# Tuning an antibody Fv against a helix-hairpin-helix protein

The target is a helix-hairpin-helix DNA-binding motif class 1 domain-containing protein from Lampropedia, and the sequence used may be just one domain of it. Motifs of this kind typically hold DNA by its phosphate backbone. The site addressed here consists of two glycine-rich hairpin loops and the charged helices around them.

Target sequence: MLKKLSALLLLWASMTAALAVDANQASAQELTQIKGIGEATAERIIEEREKAAFADWEDFIERVKGVGEKKAKSLSDAGLTVGGQSLEGPATGN

Starting Fv: VH: EVQLQQSGPELVKPGASVKISCKASGYDDDDPSDNWVKQSPEKSLEWIGEMGLYFGRTTYNQNFKAKATLTVDQSSSTAYMQLKSLTSEDSAVYYCARLYIGNDEEQPYEIVVWGTGTTVTVSS VL: DIQMTQSPASLSASVGATVTITCRTSENIKNDLAWYQQRQGKSPQLLVYAASLLEDGVPSRFSGSGSGTQYSLKINSLQSEDVARYYCQHLYKKPRTFGGGTQLEIK

Computed backbone of the complex, before any changes:
Amino acid sequence: MLKKLSALLLLWASMTAALAVDANQASAQELTQIKGIGEATAERIIEEREKAAFADWEDFIERVKGVGEKKAKSLSDAGLTVGGQSLEGPATGN
Amino acid sequence: EVQLQQSGPELVKPGASVKISCKASGYDDDDPSDNWVKQSPEKSLEWIGEMGLYFGRTTYNQNFKAKATLTVDQSSSTAYMQLKSLTSEDSAVYYCARLYIGNDEEQPYEIVVWGTGTTVTVSS
Amino acid sequence: DIQMTQSPASLSASVGATVTITCRTSENIKNDLAWYQQRQGKSPQLLVYAASLLEDGVPSRFSGSGSGTQYSLKINSLQSEDVARYYCQHLYKKPRTFGGGTQLEIK
Repeated sequence: MLKKLSALLLLWASMTAALAVDANQASAQELTQIKGIGEATAERIIEEREKAAFADWEDFIERVKGVGEKKAKSLSDAGLTVGGQSLEGPATGN
Repeated sequence: EVQLQQSGPELVKPGASVKISCKASGYDDDDPSDNWVKQSPEKSLEWIGEMGLYFGRTTYNQNFKAKATLTVDQSSSTAYMQLKSLTSEDSAVYYCARLYIGNDEEQPYEIVVWGTGTTVTVSS
Repeated sequence: DIQMTQSPASLSASVGATVTITCRTSENIKNDLAWYQQRQGKSPQLLVYAASLLEDGVPSRFSGSGSGTQYSLKINSLQSEDVARYYCQHLYKKPRTFGGGTQLEIK
């Protein structure tokens, strides 16, 4: 009884945490729930992470075709994370 | 449309450095990156590297990592490429090229706009 | 690095002819290919992007085709103003390599 309740609580916590969908871990279905990611973009994300995990947002932008810096900001605002991190504004130093 | 104006020709001695500028004009609403290309006297084209304008992240062709340094001044919309330790093999026309990402989910595409070119001549 | 094999290296044809330039890639680049025209003393100019899409202002006698590892630029009704050097480039991954170029002349 108590173990089943704990499993349900973990499932609920996982479901609430799924508001933050991570590019290194999310399924194709979870990725497509992010506004701006269709099936083709999700497939490209998965294909690239199979080669190597995304190290950060700059790596994600570099390797995922069709995602520039402006679109990356939009995806982050919609709940996408890379390595658990949201995209912060413009990088300092340049 | 965006226009990319490059700095004028350079005549330099071996061992020197040059810094080539590339200034964008016009409005730019897309996600651009600046690319640099070398055109040899034999007319071959080589991709040197790319700089993202938002993060300043650079990616270099391995063959140019020791030769080229890319920078950007966002306040003036001016990209720079510095070439160091120049030899006669570096005599070429150098282009900046701005790459824009088109909005197509199924087949992302890139549109490229070329700068005016900068001739570098290295002579003794 | 993706090798880009462009052919022919040079081409001579009469005004009004149809010519084809080819670009062969060492791996599938998923139509992420551009064609450029460079007239003598000028910068390259985009003709075709995404393998087959014509840039605004480019005459309709130019067309791009192909997929996978084989791509072509076709020029119908060749004009004297088409004398130029032509290049393909892939944009699929980095380095973004170019074909060796094709010099087009009018005979």

All structures and binding effects described here are computed by a model, not measured. Numbering runs sequentially along each chain and follows no antibody scheme. Binder residues carry H: (heavy) or L: (light), and target residues have no prefix.

In the starting complex, CDR-H3 reaches the hairpin around G38 and the segment K65–G66, CDR-H1 and CDR-H2 gather near E69, and the light chain faces E47, E62 and K65. Each round mutates the reference, meaning the best design so far, and is judged against it.

## Round 1: H:D31F

In the H:D31F variant, predicted recognition of the target is poorer than in the reference. H:D31, in CDR-H1, lies against G68 and K70 and hydrogen-bonds to the backbone of E69, K70 and K71. A small carboxylate suits the exposed amides at the start of a helix, whereas a phenyl ring is bulky and cannot make those bonds. The variant has no reliable pose and is dropped.

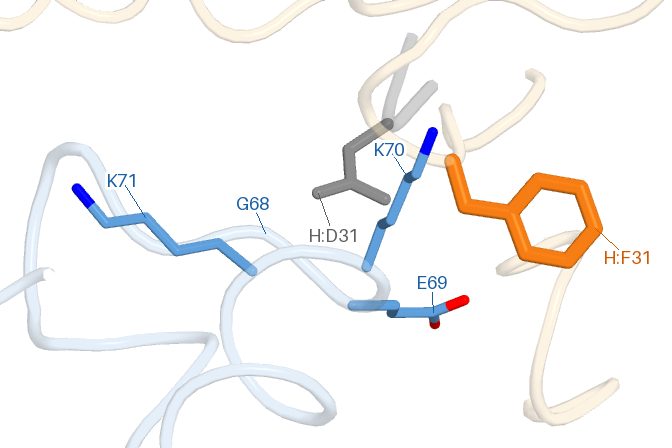
H:D31F near G68, E69, K70 and K71, with the old side chain in gray, the new one in orange and target residues in blue. In every panel, a dashed line is a polar contact in that particular model; the discussion ignores those that don't recur across predictions.

## Round 2: L:Y92F

For L:Y92F, the computed binding call is unchanged. The CDR-L3 tyrosine only grazes K65, and phenylalanine makes no lasting contact. The hydroxyl appears to contribute little, and the reference stays.

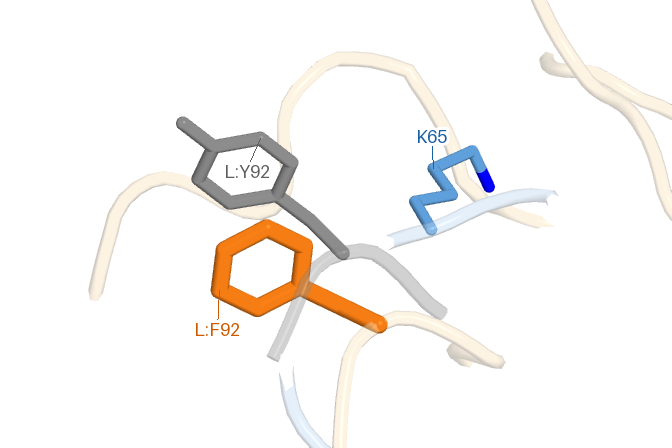
L:Y92F beside target K65.

## Round 3: H:Y54F and H:P108W

If we introduce H:Y54F and H:P108W, we see looser predicted binding. In the reference, H:Y54 of CDR-H2 rests on E69 and bonds to it through its backbone, while H:P108 of CDR-H3 nestles against R44, K65 and G66. Tryptophan may be too large for the proline's place, but the variant's pose is uncertain and the lost hydroxyl could also matter. Neither mutation is kept.

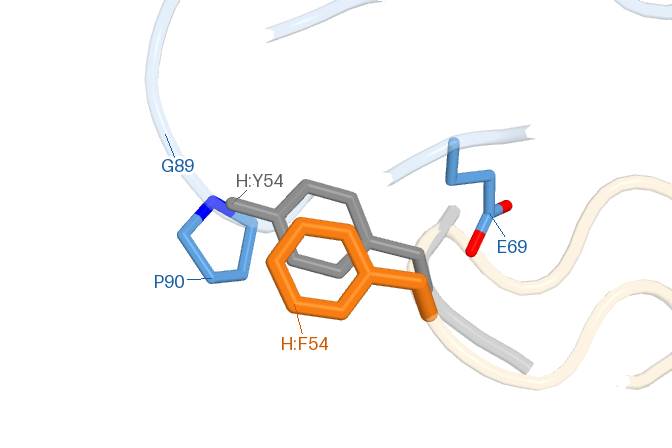
H:Y54F near E69, G89 and P90, with the variant laid onto the reference pose.

## Round 4: H:D31E and H:F55N

As a result of H:D31E and H:F55N, predicted affinity falls sharply. Glutamate keeps the charge at H:31 but may overshoot the backbone amides. H:F55, in CDR-H2, packs against I61, E69 and L87 and makes a backbone hydrogen bond to E69, and asparagine offers much less nonpolar surface there. No dependable pose emerges to separate these explanations, and both mutations are discarded.

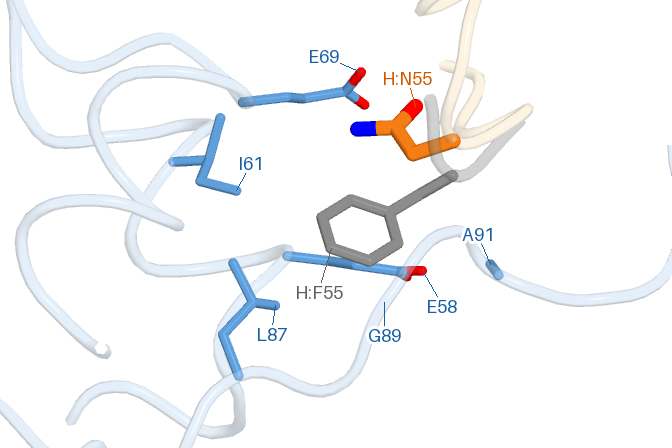
H:F55N among I61, E69 and L87, with the variant laid onto the reference pose.

## Round 5: H:F55V and H:P108T

The pair H:F55V and H:P108T is a heavy loser for predicted binding. Valine is hydrophobic but may be too short to reach L87 as phenylalanine does. Threonine gives up the rigid ring that lies against R44, K65 and G66. The model cannot place this variant with confidence, so both reasons are conjecture, and the reference stands.

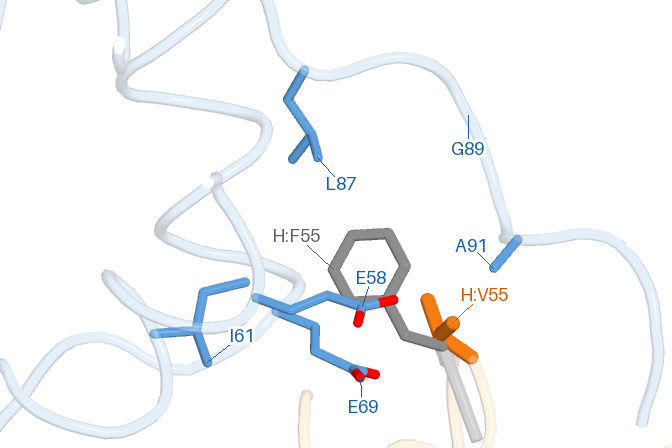
H:F55V near I61, E69 and L87, with the variant laid onto the reference pose.

## Round 6: H:G52D and H:F55Y

The variant with H:G52D and H:F55Y is expected to bind the target much worse. H:G52, in CDR-H2, just brushes E69, so aspartate would bring like charges together. Tyrosine at H:55 would add a hydroxyl to a rigid ring already close to I61 and L87. Either could be responsible, since the pose is unresolved, and neither is retained.

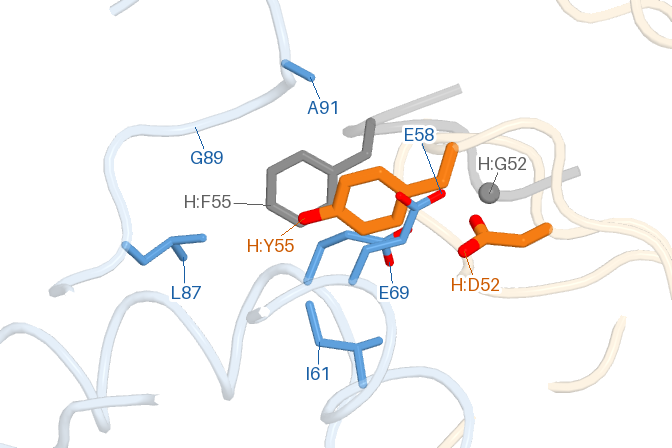
H:F55Y and H:G52D, with target E58, I61, E69 and L87.

## Round 7: H:F55R and L:K94S

With H:F55R and L:K94S, predicted recognition roughly equals that of the reference. Arginine loses the I61 contact but keeps the backbone bond to E69 and the packing on E69 and L87. It also hydrogen-bonds to the backbone of E88 and G89, and H:G56 gains a backbone bond to E69. Its long aliphatic stem seems able to stand in for a ring.

In CDR-L3, serine replaces the lysine's salt bridge to E62 with a hydrogen bond. Gains and losses may cancel, and the reference is unchanged.

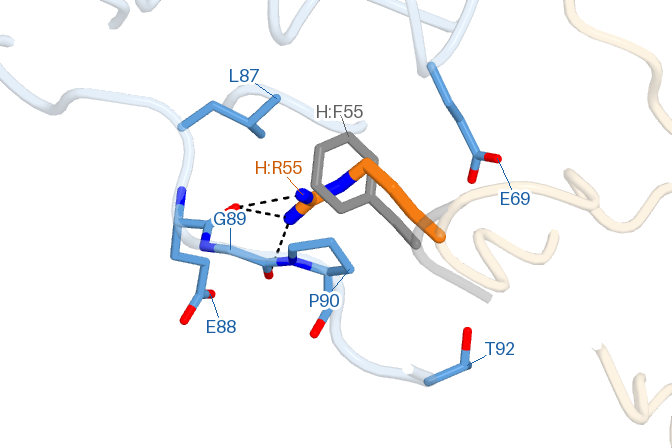
H:F55R near E69, L87, E88 and G89, with the old binder laid onto the new pose.

## Round 8: H:D31R and H:R57N

For H:D31R with H:R57N, the computed call is greatly weakened binding. Arginine at H:31 puts a long cation where aspartate accepted backbone hydrogen bonds, beside K70 and K71. Asparagine at H:57, in CDR-H2, cannot preserve the salt bridge to E58. Without a trustworthy pose the loss cannot be apportioned, and the pair is rejected.

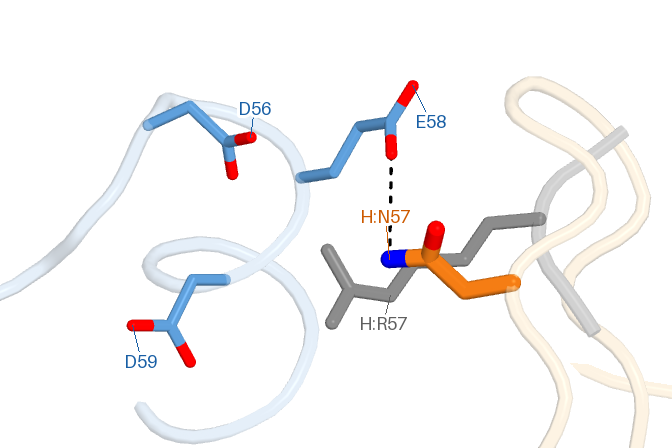
H:R57N near target D56, E58 and D59.

## Round 9: L:D32Y

If we introduce L:D32Y, we see tighter predicted binding. The CDR-L1 aspartate forms a salt bridge with K65. Tyrosine packs against that lysine instead, and the backbone of L:Y92 gains a hydrogen bond to it.

Lysine has a long hydrocarbon stem as well as a charge. Since H:E110 already pairs with K65, covering the stem may be worth more than supplying another acid. This variant becomes the reference.

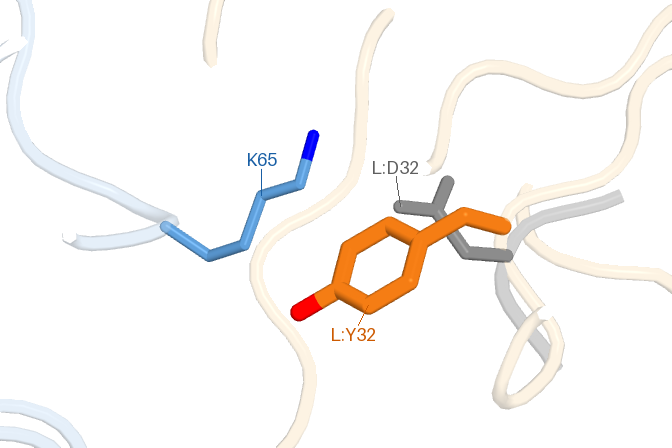
L:D32Y beside target K65.

## Round 10: H:Y54F and H:E105L

As a result of H:Y54F and H:E105L, predicted affinity decreases. Phenylalanine keeps the tyrosine's contacts with E69 and K70 but loses the one with T92.

The larger change is in CDR-H3, where the H:E105 carboxylate bonds to the backbone of G38 through T41 and to the T41 side chain. Leucine keeps only main-chain hydrogen bonds and packs on T41, G66, V67, K71 and L75, while H:E106 takes over bonds to G38 and E39. That substitute may be incomplete, although H:Y54F could share the blame. Both mutations are dropped.

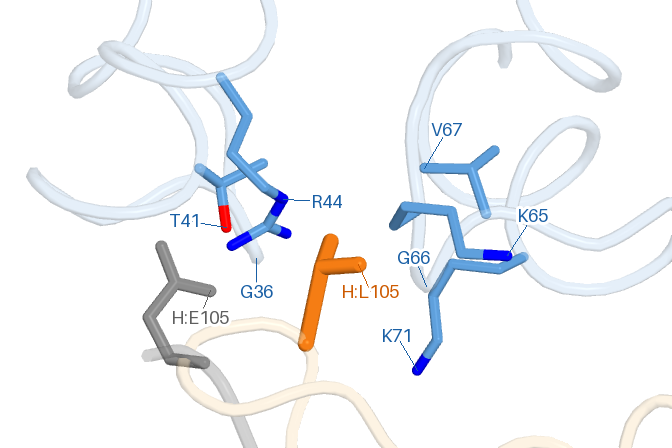
H:E105L near T41, R44, G66, V67 and K71, with the old binder laid onto the new pose.

## Round 11: H:T59I

H:T59I is neutral for predicted binding. In the current reference this CDR-H2 threonine makes only marginal contact with E62, whereas isoleucine packs against it. H:E106 gains a backbone bond to R44, but the salt bridges from H:R57 to E62 and from H:E110 to K65 disappear. The exchange appears even, and the mutation is not adopted.

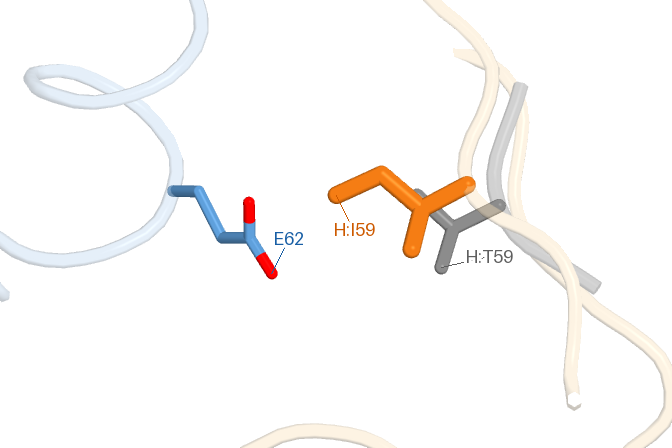
H:T59I beside target E62.

## Round 12: H:D31N and L:K94H

The variant with H:D31N and L:K94H is expected to bind about as well as the reference. Histidine still packs on E62, with a hydrogen bond in place of the salt bridge. Asparagine, however, holds none of the aspartate's contacts with G68 through K71 steadily.

The contacts do not explain why this costs so little. Asparagine matches aspartate in size, while every larger residue tried here belongs to a poorer variant, so fit may matter more than charge. The reference stays.

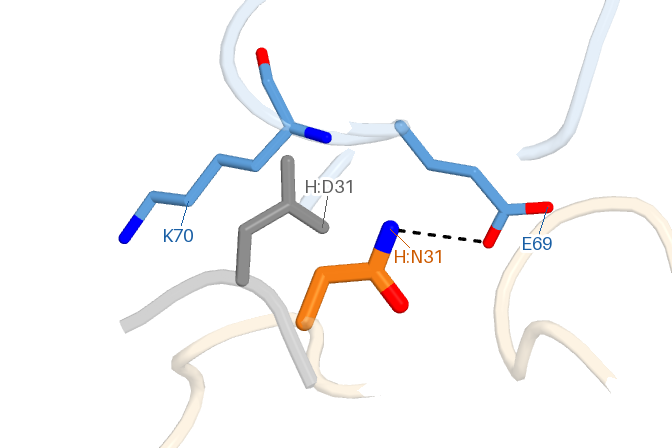
H:D31N near E69 and K70, with the old binder laid onto the new pose.

## Round 13: H:P32S and H:F55L

With H:P32S and H:F55L, predicted recognition improves over the reference. Neither proline nor serine at H:32, in CDR-H1, makes a persistent target contact. Leucine keeps the backbone bond to E69 and the packing on E69 and L87, but gives up I61 and P90. H:D31 also stops packing on E69.

The contacts alone do not account for the gain. Serine may relax its loop, or leucine may settle more easily than a ring. Both mutations enter the new reference.

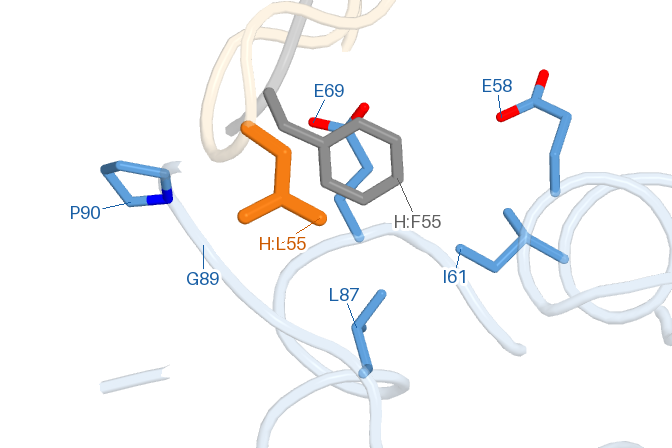
H:F55L among I61, E69, L87 and P90.

## Round 14: H:L55Q and H:E110V

For H:L55Q with H:E110V, the computed call is severely weakened binding. Glutamine puts a polar amide where leucine meets L87, and valine removes the CDR-H3 salt bridge to K65. That bridge also vanishes in round 11 at no net cost, so it may not be the whole explanation. The variant has no well-defined pose and is discarded.

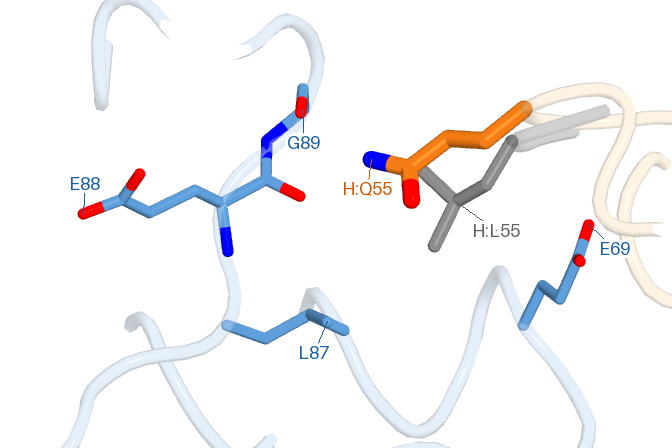
H:L55Q near E69, L87, E88 and G89, with the variant laid onto the reference pose.

## Round 15: H:R57S and L:K93R

If we introduce H:R57S and L:K93R, we see stronger predicted binding. H:57 gives up its packing and salt bridge with E58, and the serine bonds to E69 through both backbone and hydroxyl.

In CDR-L3, a lysine that scarcely reaches K65 becomes an arginine that forms a salt bridge with E48 and packs on E62 and R63, despite the like charges of K51 and K65 nearby. L:K94 also gains a backbone bond to E62. Either mutation could supply the benefit, and both are carried into the new reference.

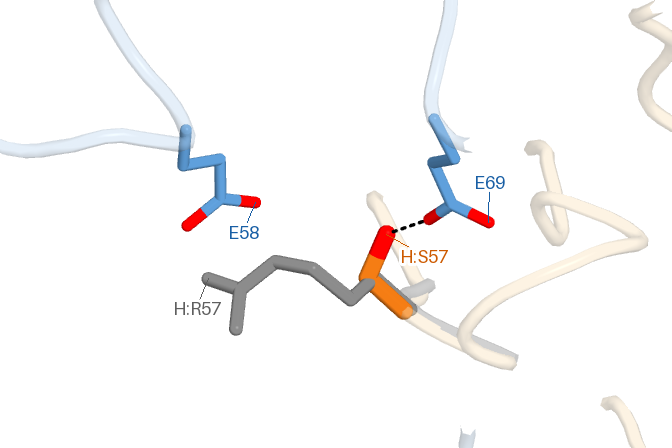
H:R57S with target E58 and E69.

## Round 16: H:D104S

As a result of H:D104S, predicted affinity holds. This CDR-H3 aspartate has no stable target contact, and serine only skims R44. The position seems peripheral in this pose, and the reference is retained.

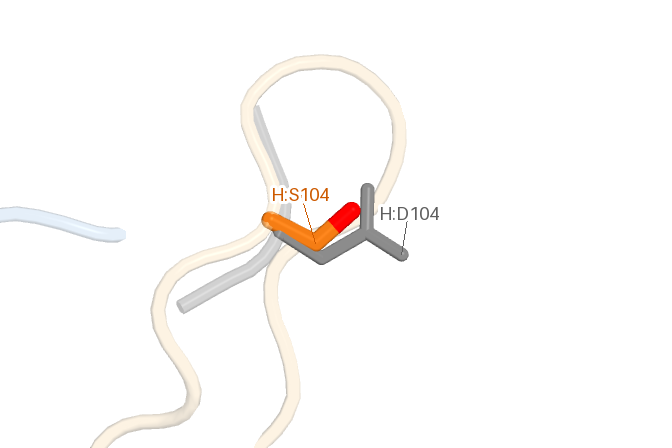
H:D104S, with no target residue close enough to be drawn.

## Round 17: H:P108R

H:P108R is a major loser for predicted binding. The proline's packing on R44, K65 and G66 is lost, arginine finds no steady partner, and the pose shifts. H:D104 now engages T41 and R44, and H:Y109 packs on K65, but H:E105 loses its hold on G38 and E39.

This single mutation shows that H:108 is sensitive. Since the tryptophan and threonine variants also fare poorly, proline's compact, rigid shape probably matters, beyond any repulsion of arginine by R44 and K65. Proline stays.

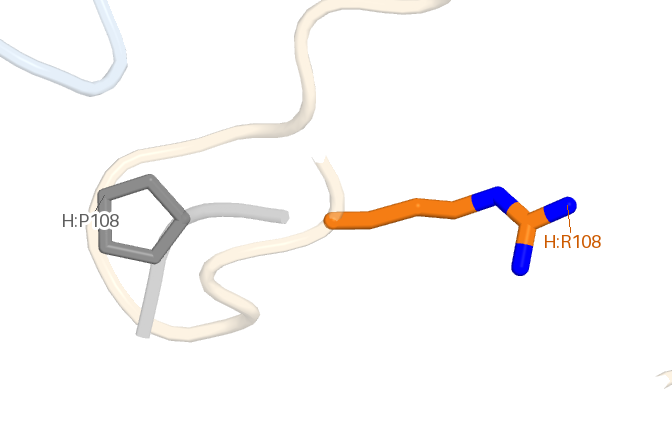
H:P108R, with the old binder laid onto the new pose and no target residue close enough to be drawn.

## Round 18: H:L53T and H:E105D

The variant with H:L53T and H:E105D is expected to bind about the same as the reference. Both residues at H:53, in CDR-H2, make only glancing contact with E69. Aspartate at H:105 keeps the glutamate's contacts except for the bond to the E39 backbone, suggesting that either acid can serve. Elsewhere, L:K94 loses its backbone bond to E62 and L:R93 is no longer close to K51. Neither mutation is kept.

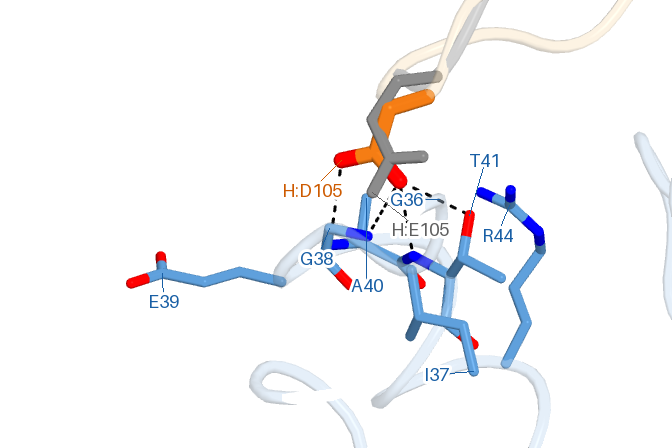
H:E105D beside target G38, E39, A40, T41 and R44.

## What the target wants from a binder

The best design is the reference from round 15, carrying H:P32S, H:F55L, H:R57S, L:D32Y and L:K93R. It is predicted to bind far better than the starting Fv, and its interface is modelled with confidence.

Final Fv: VH: EVQLQQSGPELVKPGASVKISCKASGYDDDDSSDNWVKQSPEKSLEWIGEMGLYLGSTTYNQNFKAKATLTVDQSSSTAYMQLKSLTSEDSAVYYCARLYIGNDEEQPYEIVVWGTGTTVTVSS VL: DIQMTQSPASLSASVGATVTITCRTSENIKNYLAWYQQRQGKSPQLLVYAASLLEDGVPSRFSGSGSGTQYSLKINSLQSEDVARYYCQHLYRKPRTFGGGTQLEIK

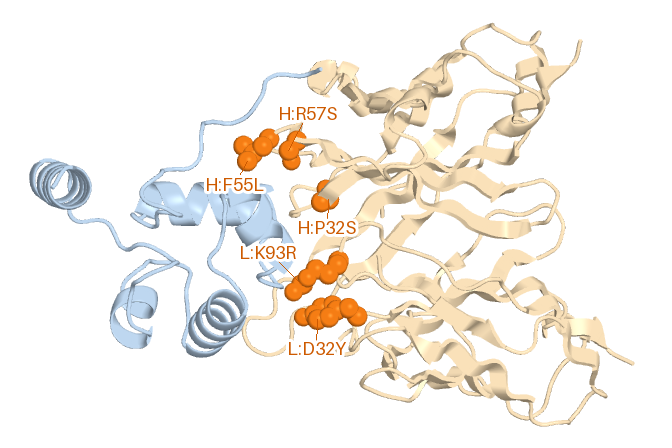
The final complex, with the target in pale blue, the binder in pale orange and side chains that differ from the start as orange spheres.

The predictions favor an acid facing the backbone of each hairpin: glutamate or aspartate at H:105 for G38 through T41, and aspartate at H:31 for G68 through K71, although asparagine is tolerated there in a paired change. Between the hairpins, they favor proline at H:108 against R44, K65 and G66.

E69 is held by backbone bonds from H:54 through H:57. The favored loop has tyrosine at H:54, leucine reaching L87 from H:55, and a small hydrogen-bonding serine at H:57. Phenylalanine and arginine also serve at H:55. K65 is best met by tyrosine at L:32, alongside the H:E110 salt bridge and backbone bonds from CDR-L3. On the acidic helix face, L:K30 pairs with E47 and L:R93 with E48, while L:94 accepts several polar partners for E62.

The predictions argue against larger side chains at H:31 and against replacing H:P108. Less firmly, because these mutations come only in pairs, they disfavor leucine at H:105 and valine, asparagine, glutamine or tyrosine at H:55. A salt bridge is not automatically worth preserving, since two of the improvements give one up for packing or hydrogen bonds.